Scientist: This site on a kinase from Clostridia, possibly just one domain of it, mixes aromatic side chains, charges of both signs and exposed loop backbone. How does a nanobody satisfy all three?

The target is: MRLQTVQDALNQKNIRFEYTEEDGCGSLDFMFRGLKFHVWEYHDGVWGAETNIYEAGRSEDIEGDYEEKIAGEILSWPDMINN

The starting nanobody, numbered sequentially like the target, is: QVQLVESGGGLVQAGGSLRLSCAVSGRKFQPKAMGWFRQAPGKEREFVATIRWSDGSTLYADSVKGRFTISRDTAKNMVFLQMNSLKIEDTALYYCAVTHPYPISYPDAQDEYVYWGQGTQVTVSS

Colleague: Every structure and effect here comes from comparing computed models, with nothing measured. The nanobody starts with Lys32 in CDR1 pairing with target Glu73 and hydrogen-bonding to target Ser76. Arg52 in CDR2 reaches target Tyr54, Glu55 and Glu60. The rest comes from CDR3, where Pro101 through Pro107 run across aromatic residues and along the target's Glu55 to Arg58 loop.

Scientist: What does Ser54Pro/Leu59Ser do in the nanobody's CDR2?

Colleague: It is strongly disfavored by the calculation. Ser54 originally just grazes target Tyr54 and Glu73, as Leu59 does target Arg58, yet the variant has no reliable placement. Proline may strain the loop, or leucine may support the fold, but the two effects can't be separated.

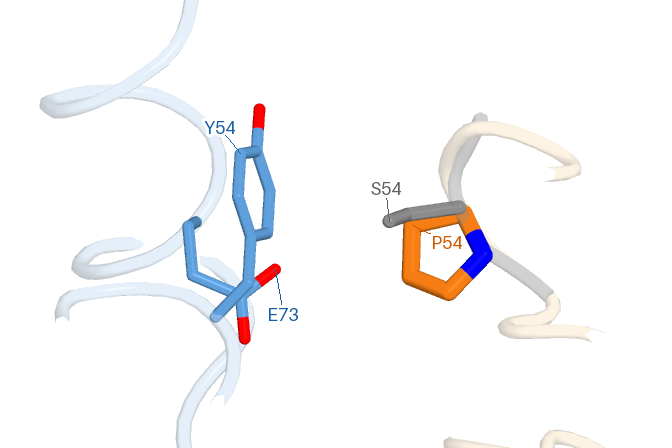
Ser54Pro overlaid on the earlier pose near target Tyr54 and Glu73, with the old side chain gray, the new one orange and target residues blue. These views use one predicted model apiece and draw its polar contacts as dashes; the discussion ignores those that don't recur across predictions.

Scientist: What about Tyr102Gly, in CDR3?

Colleague: Computed binding goes down sharply. The tyrosine rests against target Arg33 and Pro78, both good partners for an aromatic ring. Glycine removes that surface and loosens the backbone, which may be why the model can't settle on a complex.

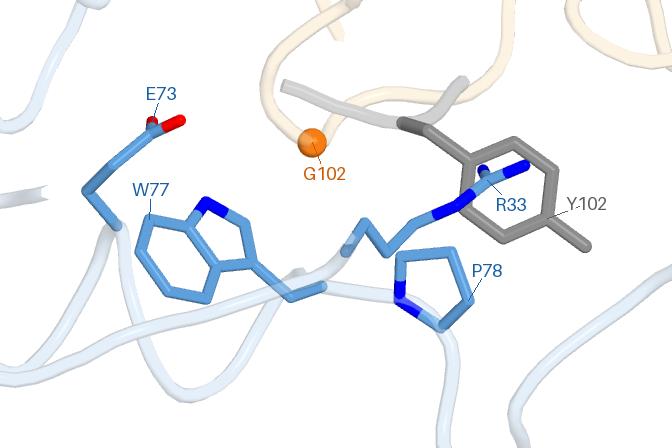
Tyr102Gly with target Arg33, Trp77 and Pro78.

Scientist: And Ser54Lys/Ser105Gly, spanning CDR2 and CDR3?

Colleague: That variant is predicted to bind far worse. Lys54 lies against target Tyr54 and forms a salt bridge with target Glu73. Gly105 keeps serine's backbone hydrogen bond to target Gly57 and adds one to Ala56. These apparent gains don't explain the loss, and neither substitution can be singled out.

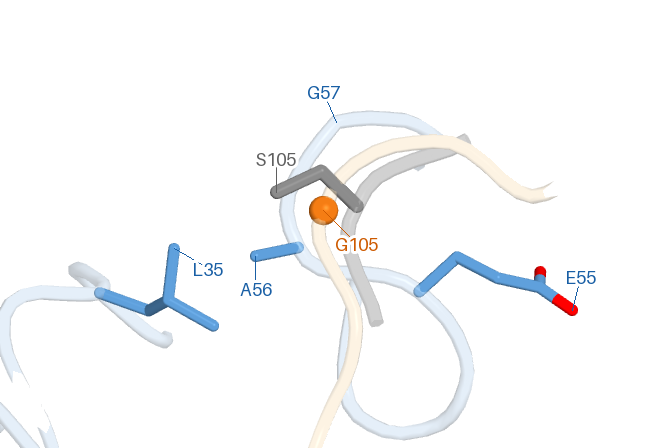
Ser105Gly with target Leu35, Glu55, Ala56 and Gly57.

Scientist: How does Pro103Glu fare, in CDR3?

Colleague: Predicted binding is greatly reduced. The proline nestles against target Phe32, Phe37 and Trp77, and with glutamate no dependable arrangement emerges. A carboxylate would probably give up water there with little in return, and the loop also loses proline's rigidity.

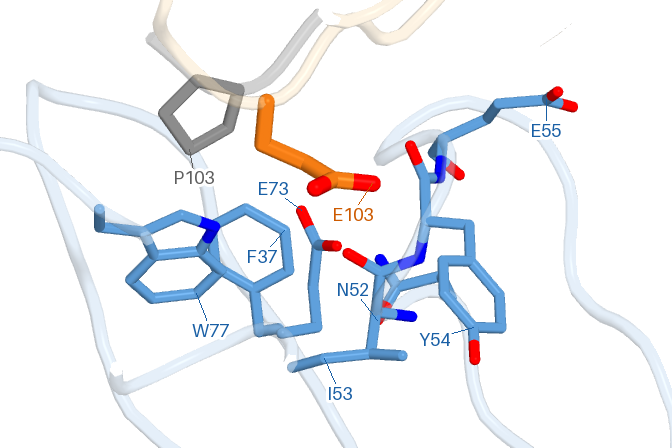
Pro103Glu overlaid on the earlier pose near target Phe37, Tyr54 and Trp77.

Scientist: Back in CDR2, what happens with Arg52Leu?

Colleague: It is much less likely to bind, by the model. Arginine lies along target Tyr54 while forming salt bridges with target Glu55 and Glu60. Leucine offers hydrocarbon but no charge for those acids, a plausible reason why its complex is left uncertain.

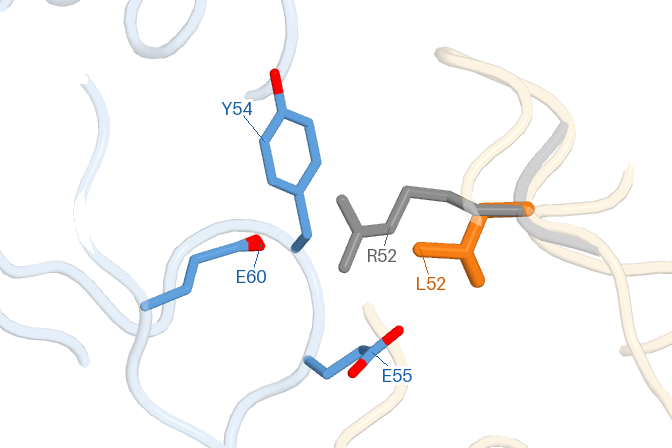
Arg52Leu overlaid on the earlier pose near target Tyr54, Glu55 and Glu60.

Scientist: And Ser54Asn by itself?

Colleague: Computed binding goes down, though less steeply than in the earlier variants. Where serine hardly makes contact, asparagine leans on target Tyr54 and hydrogen-bonds to target Glu73. The contacts give no reason for the drop, although an exposed hydrogen bond often only replaces one to water. The starting design remains the running best.

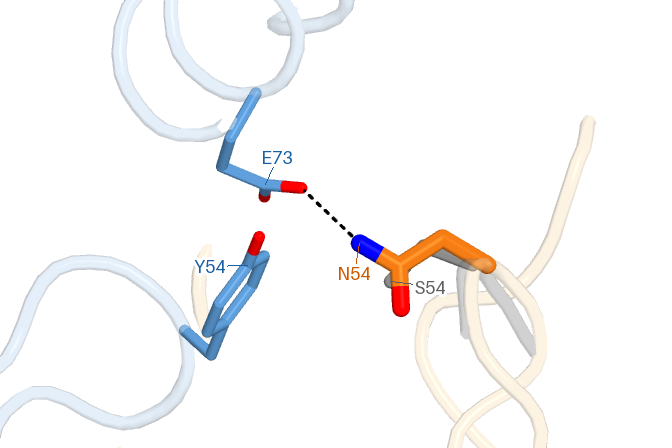
Ser54Asn with target Tyr54 and Glu73.

Scientist: What does the model make of Tyr102Ile?

Colleague: The calculation disfavors it heavily. No trustworthy complex replaces the one with tyrosine against target Arg33 and Pro78. Isoleucine is hydrophobic but short and branched, so greasiness alone seems a poor substitute for a flat ring.

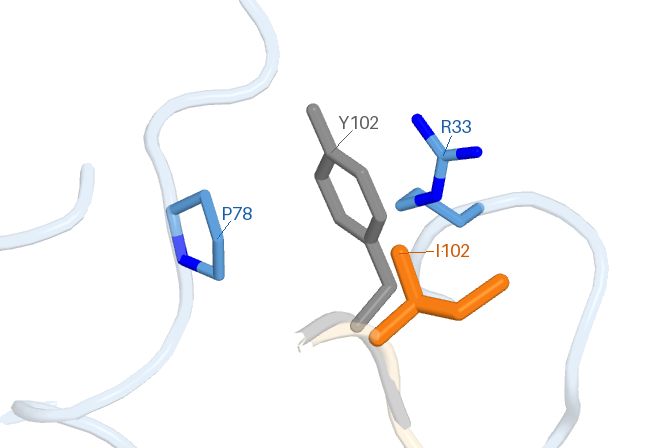
Tyr102Ile overlaid on the earlier pose near target Arg33 and Pro78.

Scientist: Further along CDR3, what about Ser105Asp/Pro107Ala?

Colleague: Predicted binding is improved, and this becomes the running best. Asp105 keeps the backbone hydrogen bond to target Gly57, adds one to Ala56, and also reaches the Gly57 backbone with its side chain. Ala107 stays against target Glu55, as proline does, and gains a hydrogen bond to it through its own backbone. Alanine has the amide hydrogen that proline lacks, which could explain that bond, but the credit belongs to the pair.

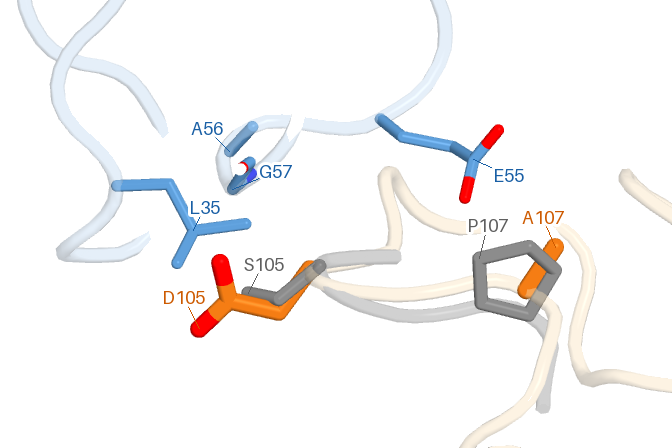
Ser105Asp/Pro107Ala with target Leu35, Glu55, Ala56 and Gly57.

Scientist: On that background, how does Tyr102Trp/Ile104Lys do?

Colleague: It is predicted to bind much worse. In the running best, Tyr102 meets target Arg33 and Pro78, while Ile104 touches target Glu55 and makes a backbone hydrogen bond to Ala56. The variant can't be placed with confidence. Tryptophan may be too bulky, or lysine's charge poorly accommodated, and either could be responsible.

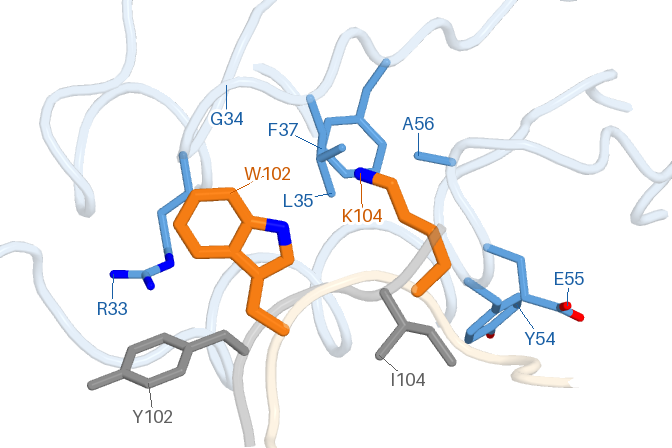
Tyr102Trp/Ile104Lys overlaid on the earlier pose near target Arg33, Leu35, Glu55 and Ala56.

Scientist: And Tyr102Ile again, now alongside Asp105 and Ala107?

Colleague: Once more, computed binding falls steeply. The ring against target Arg33 and Pro78 is gone and the position of the nanobody is unresolved. The added hydrogen bonds further along the loop apparently can't compensate.

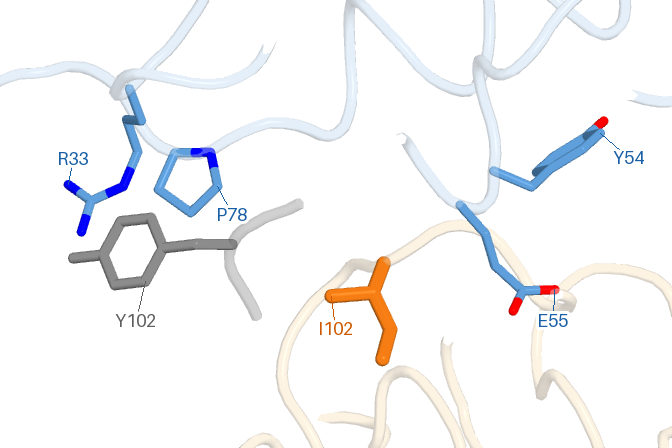
Tyr102Ile overlaid on the earlier pose near target Arg33, Glu55 and Pro78.

Scientist: What does Ile104Asn do on its own?

Colleague: By the model, binding becomes far less likely, with no convincing complex. Asparagine could in principle keep the backbone hydrogen bond to target Ala56, so the side chain is the suspect. Isoleucine, beside target Glu55, is nonpolar and branched near the backbone, which favors an extended chain. Asparagine may fail to hold that shape.

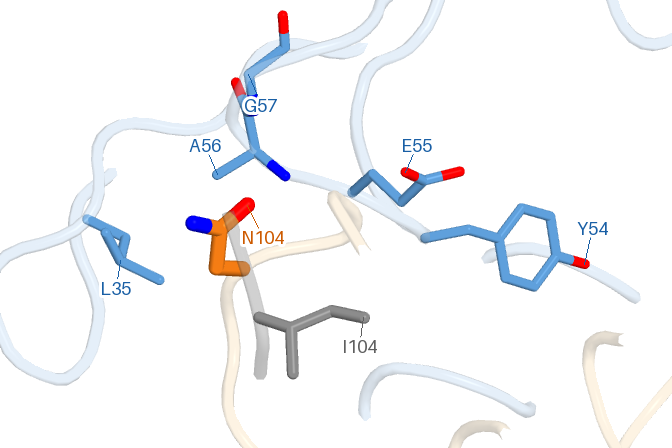
Ile104Asn overlaid on the earlier pose near target Tyr54, Glu55 and Ala56.

Scientist: What is the result for Arg52Glu?

Colleague: Predicted binding is severely reduced. Arginine's salt bridges to target Glu55 and Glu60 become impossible, and the model finds no clear way to seat the nanobody. A third acid beside those two would be expected to repel them.

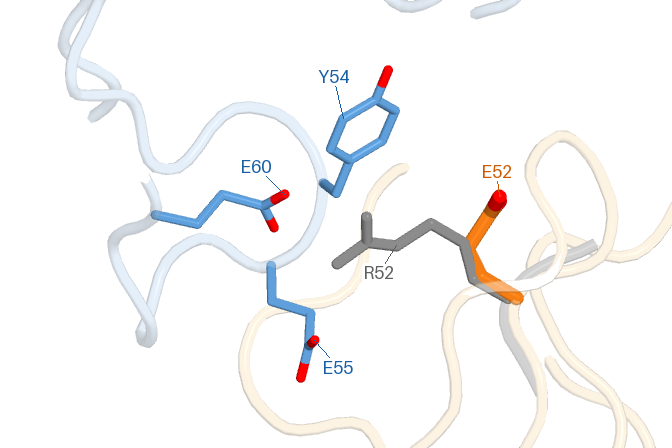
Arg52Glu overlaid on the earlier pose near target Tyr54, Glu55 and Glu60.

Scientist: And Asp105His?

Colleague: Predicted binding is essentially unchanged, so the running best keeps aspartate. Histidine retains the backbone hydrogen bond to target Gly57 but loses the one to Ala56 and aspartate's side-chain bond. It rests against both residues instead. That may be an even trade, and it suggests a negative charge isn't needed here.

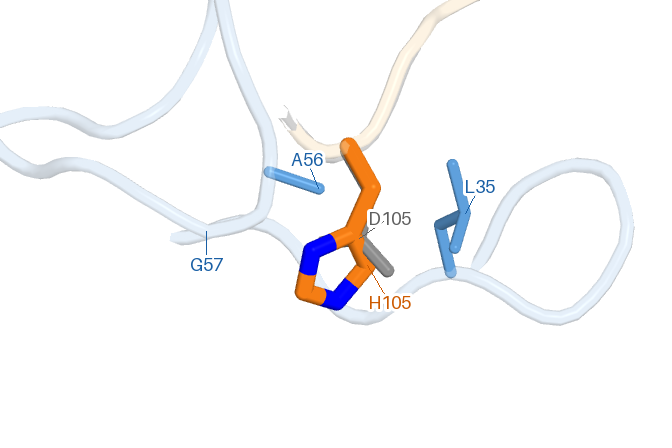
Asp105His with target Leu35, Ala56 and Gly57.

Scientist: How about Ile104Val?

Colleague: Computed binding stays about level, and isoleucine is retained. Valine keeps the backbone hydrogen bond to target Ala56 while giving up the touch on Glu55. Set beside the asparagine result, this suggests that a branched, nonpolar side chain matters more than that particular contact.

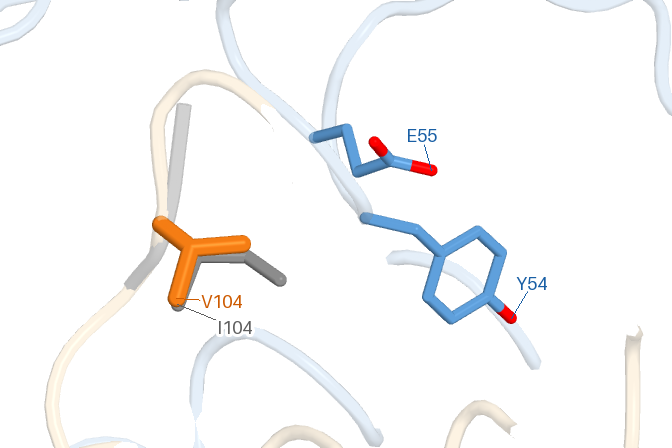
Ile104Val with target Tyr54 and Glu55.

Scientist: What happens with Asp105Thr?

Colleague: The variant is predicted to bind better and takes over as the running best. Threonine keeps the backbone hydrogen bonds to target Ala56 and Gly57 and loses aspartate's side-chain bond, so the contacts alone don't account for the gain. Its branching may steady the extended backbone, and a neutral group costs less to pull from water.

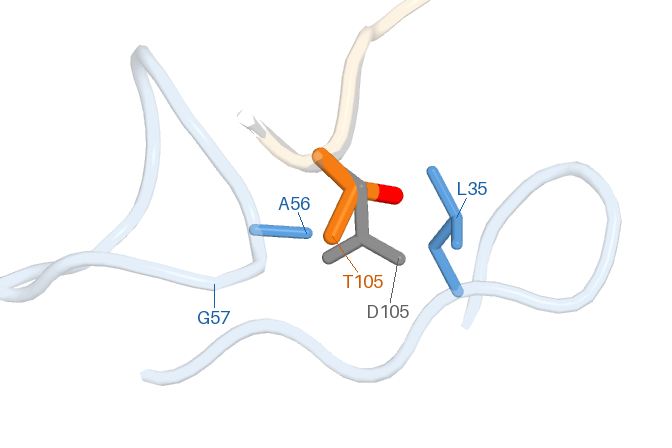
Asp105Thr with target Leu35, Ala56 and Gly57.

Scientist: With Thr105 and Ala107 in place, what about Pro103Asp?

Colleague: The calculation disfavors it by a wide margin. Proline's fit against target Phe32, Phe37 and Trp77 gives way to an uncertain complex, as it does with glutamate. Changing the acid's length doesn't help, which points to the charge, the loss of the ring, or both.

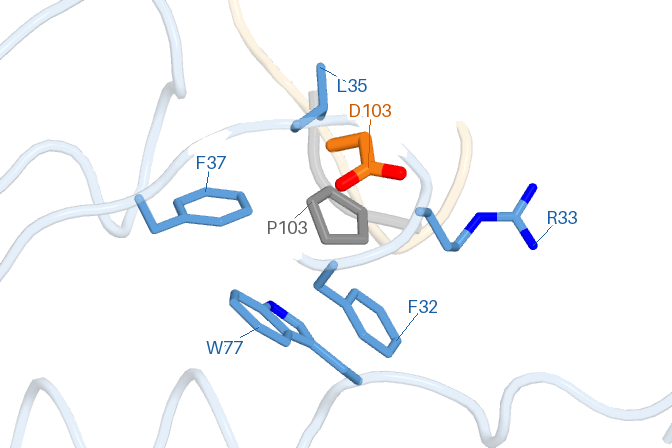
Pro103Asp overlaid on the earlier pose near target Phe32, Phe37 and Trp77.

Scientist: And Arg52Lys?

Colleague: Computed binding goes down a long way. Lysine lies against target Glu55 and keeps that salt bridge, but loses Glu60 and Tyr54. Nearby, the nanobody's Ser54 and Asp55 come against target Tyr54, Ser54 hydrogen-bonds to target Glu73, and Ile104 leaves target Glu55. Positive charge alone seems insufficient: arginine's broad, flat tip can span both acids in a way lysine's single amine apparently can't.

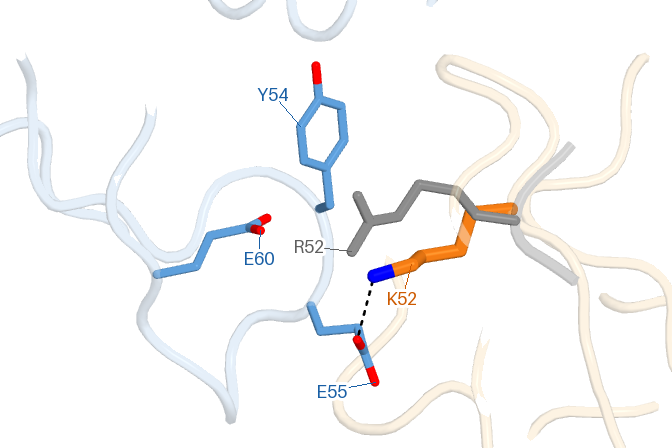
Arg52Lys with target Tyr54, Glu55 and Glu60.

Scientist: What does Tyr102Lys give?

Colleague: It is predicted to bind far worse, and its placement is unreliable. Lysine replaces the ring against target Arg33 and Pro78 with a flexible chain and could bring a like charge near that arginine. Since uncharged glycine and isoleucine also fare badly, the missing ring is the likelier common cause.

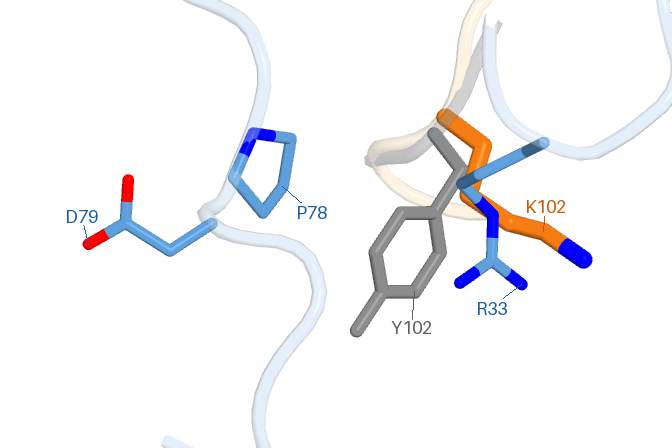
Tyr102Lys overlaid on the earlier pose near target Arg33, Pro78 and Asp79.

Scientist: Which design comes out best overall?

Colleague: The one carrying Ser105Thr/Pro107Ala, which is predicted to bind better than the start and has a confidently modelled interface. It also shows a salt bridge from the nanobody's unchanged Asp108 to target Arg58.

Its sequence is: QVQLVESGGGLVQAGGSLRLSCAVSGRKFQPKAMGWFRQAPGKEREFVATIRWSDGSTLYADSVKGRFTISRDTAKNMVFLQMNSLKIEDTALYYCAVTHPYPITYADAQDEYVYWGQGTQVTVSS

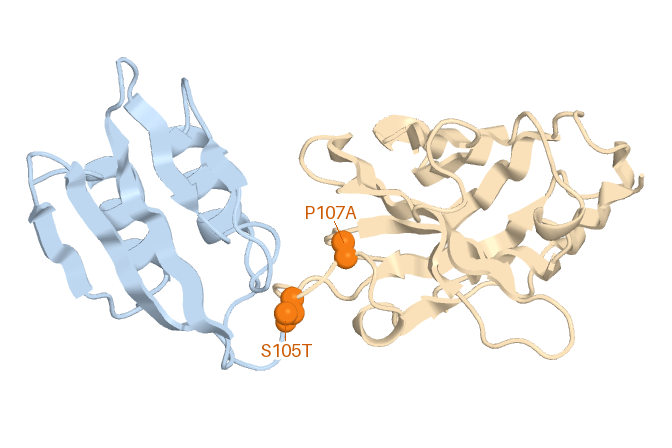
The whole final complex, with the target pale blue, the nanobody pale orange and the side chains that differ from the start as orange spheres.

Scientist: So what does this target want from a binder?

Colleague: The predictions favor three anchors on the nanobody: arginine at 52 spanning target Glu55 and Glu60, tyrosine at 102 against target Arg33 and Pro78, and proline at 103 against target Phe32, Phe37 and Trp77. They also favor pairing backbone with the target's Ala56 and Gly57, using isoleucine or valine at 104 and threonine at 105. Alanine at 107 offers a backbone bond to target Glu55, though its benefit is never isolated. Lys32, Pro101, Tyr106 and Asp108 complete the modelled interface but are never varied.

The predictions argue against acids at 52 or 103, even lysine in place of Arg52, nonaromatic residues at 102, and asparagine at 104. They favor leaving the nanobody's Ser54 alone, since a variant can gain contacts there and still lose computed binding.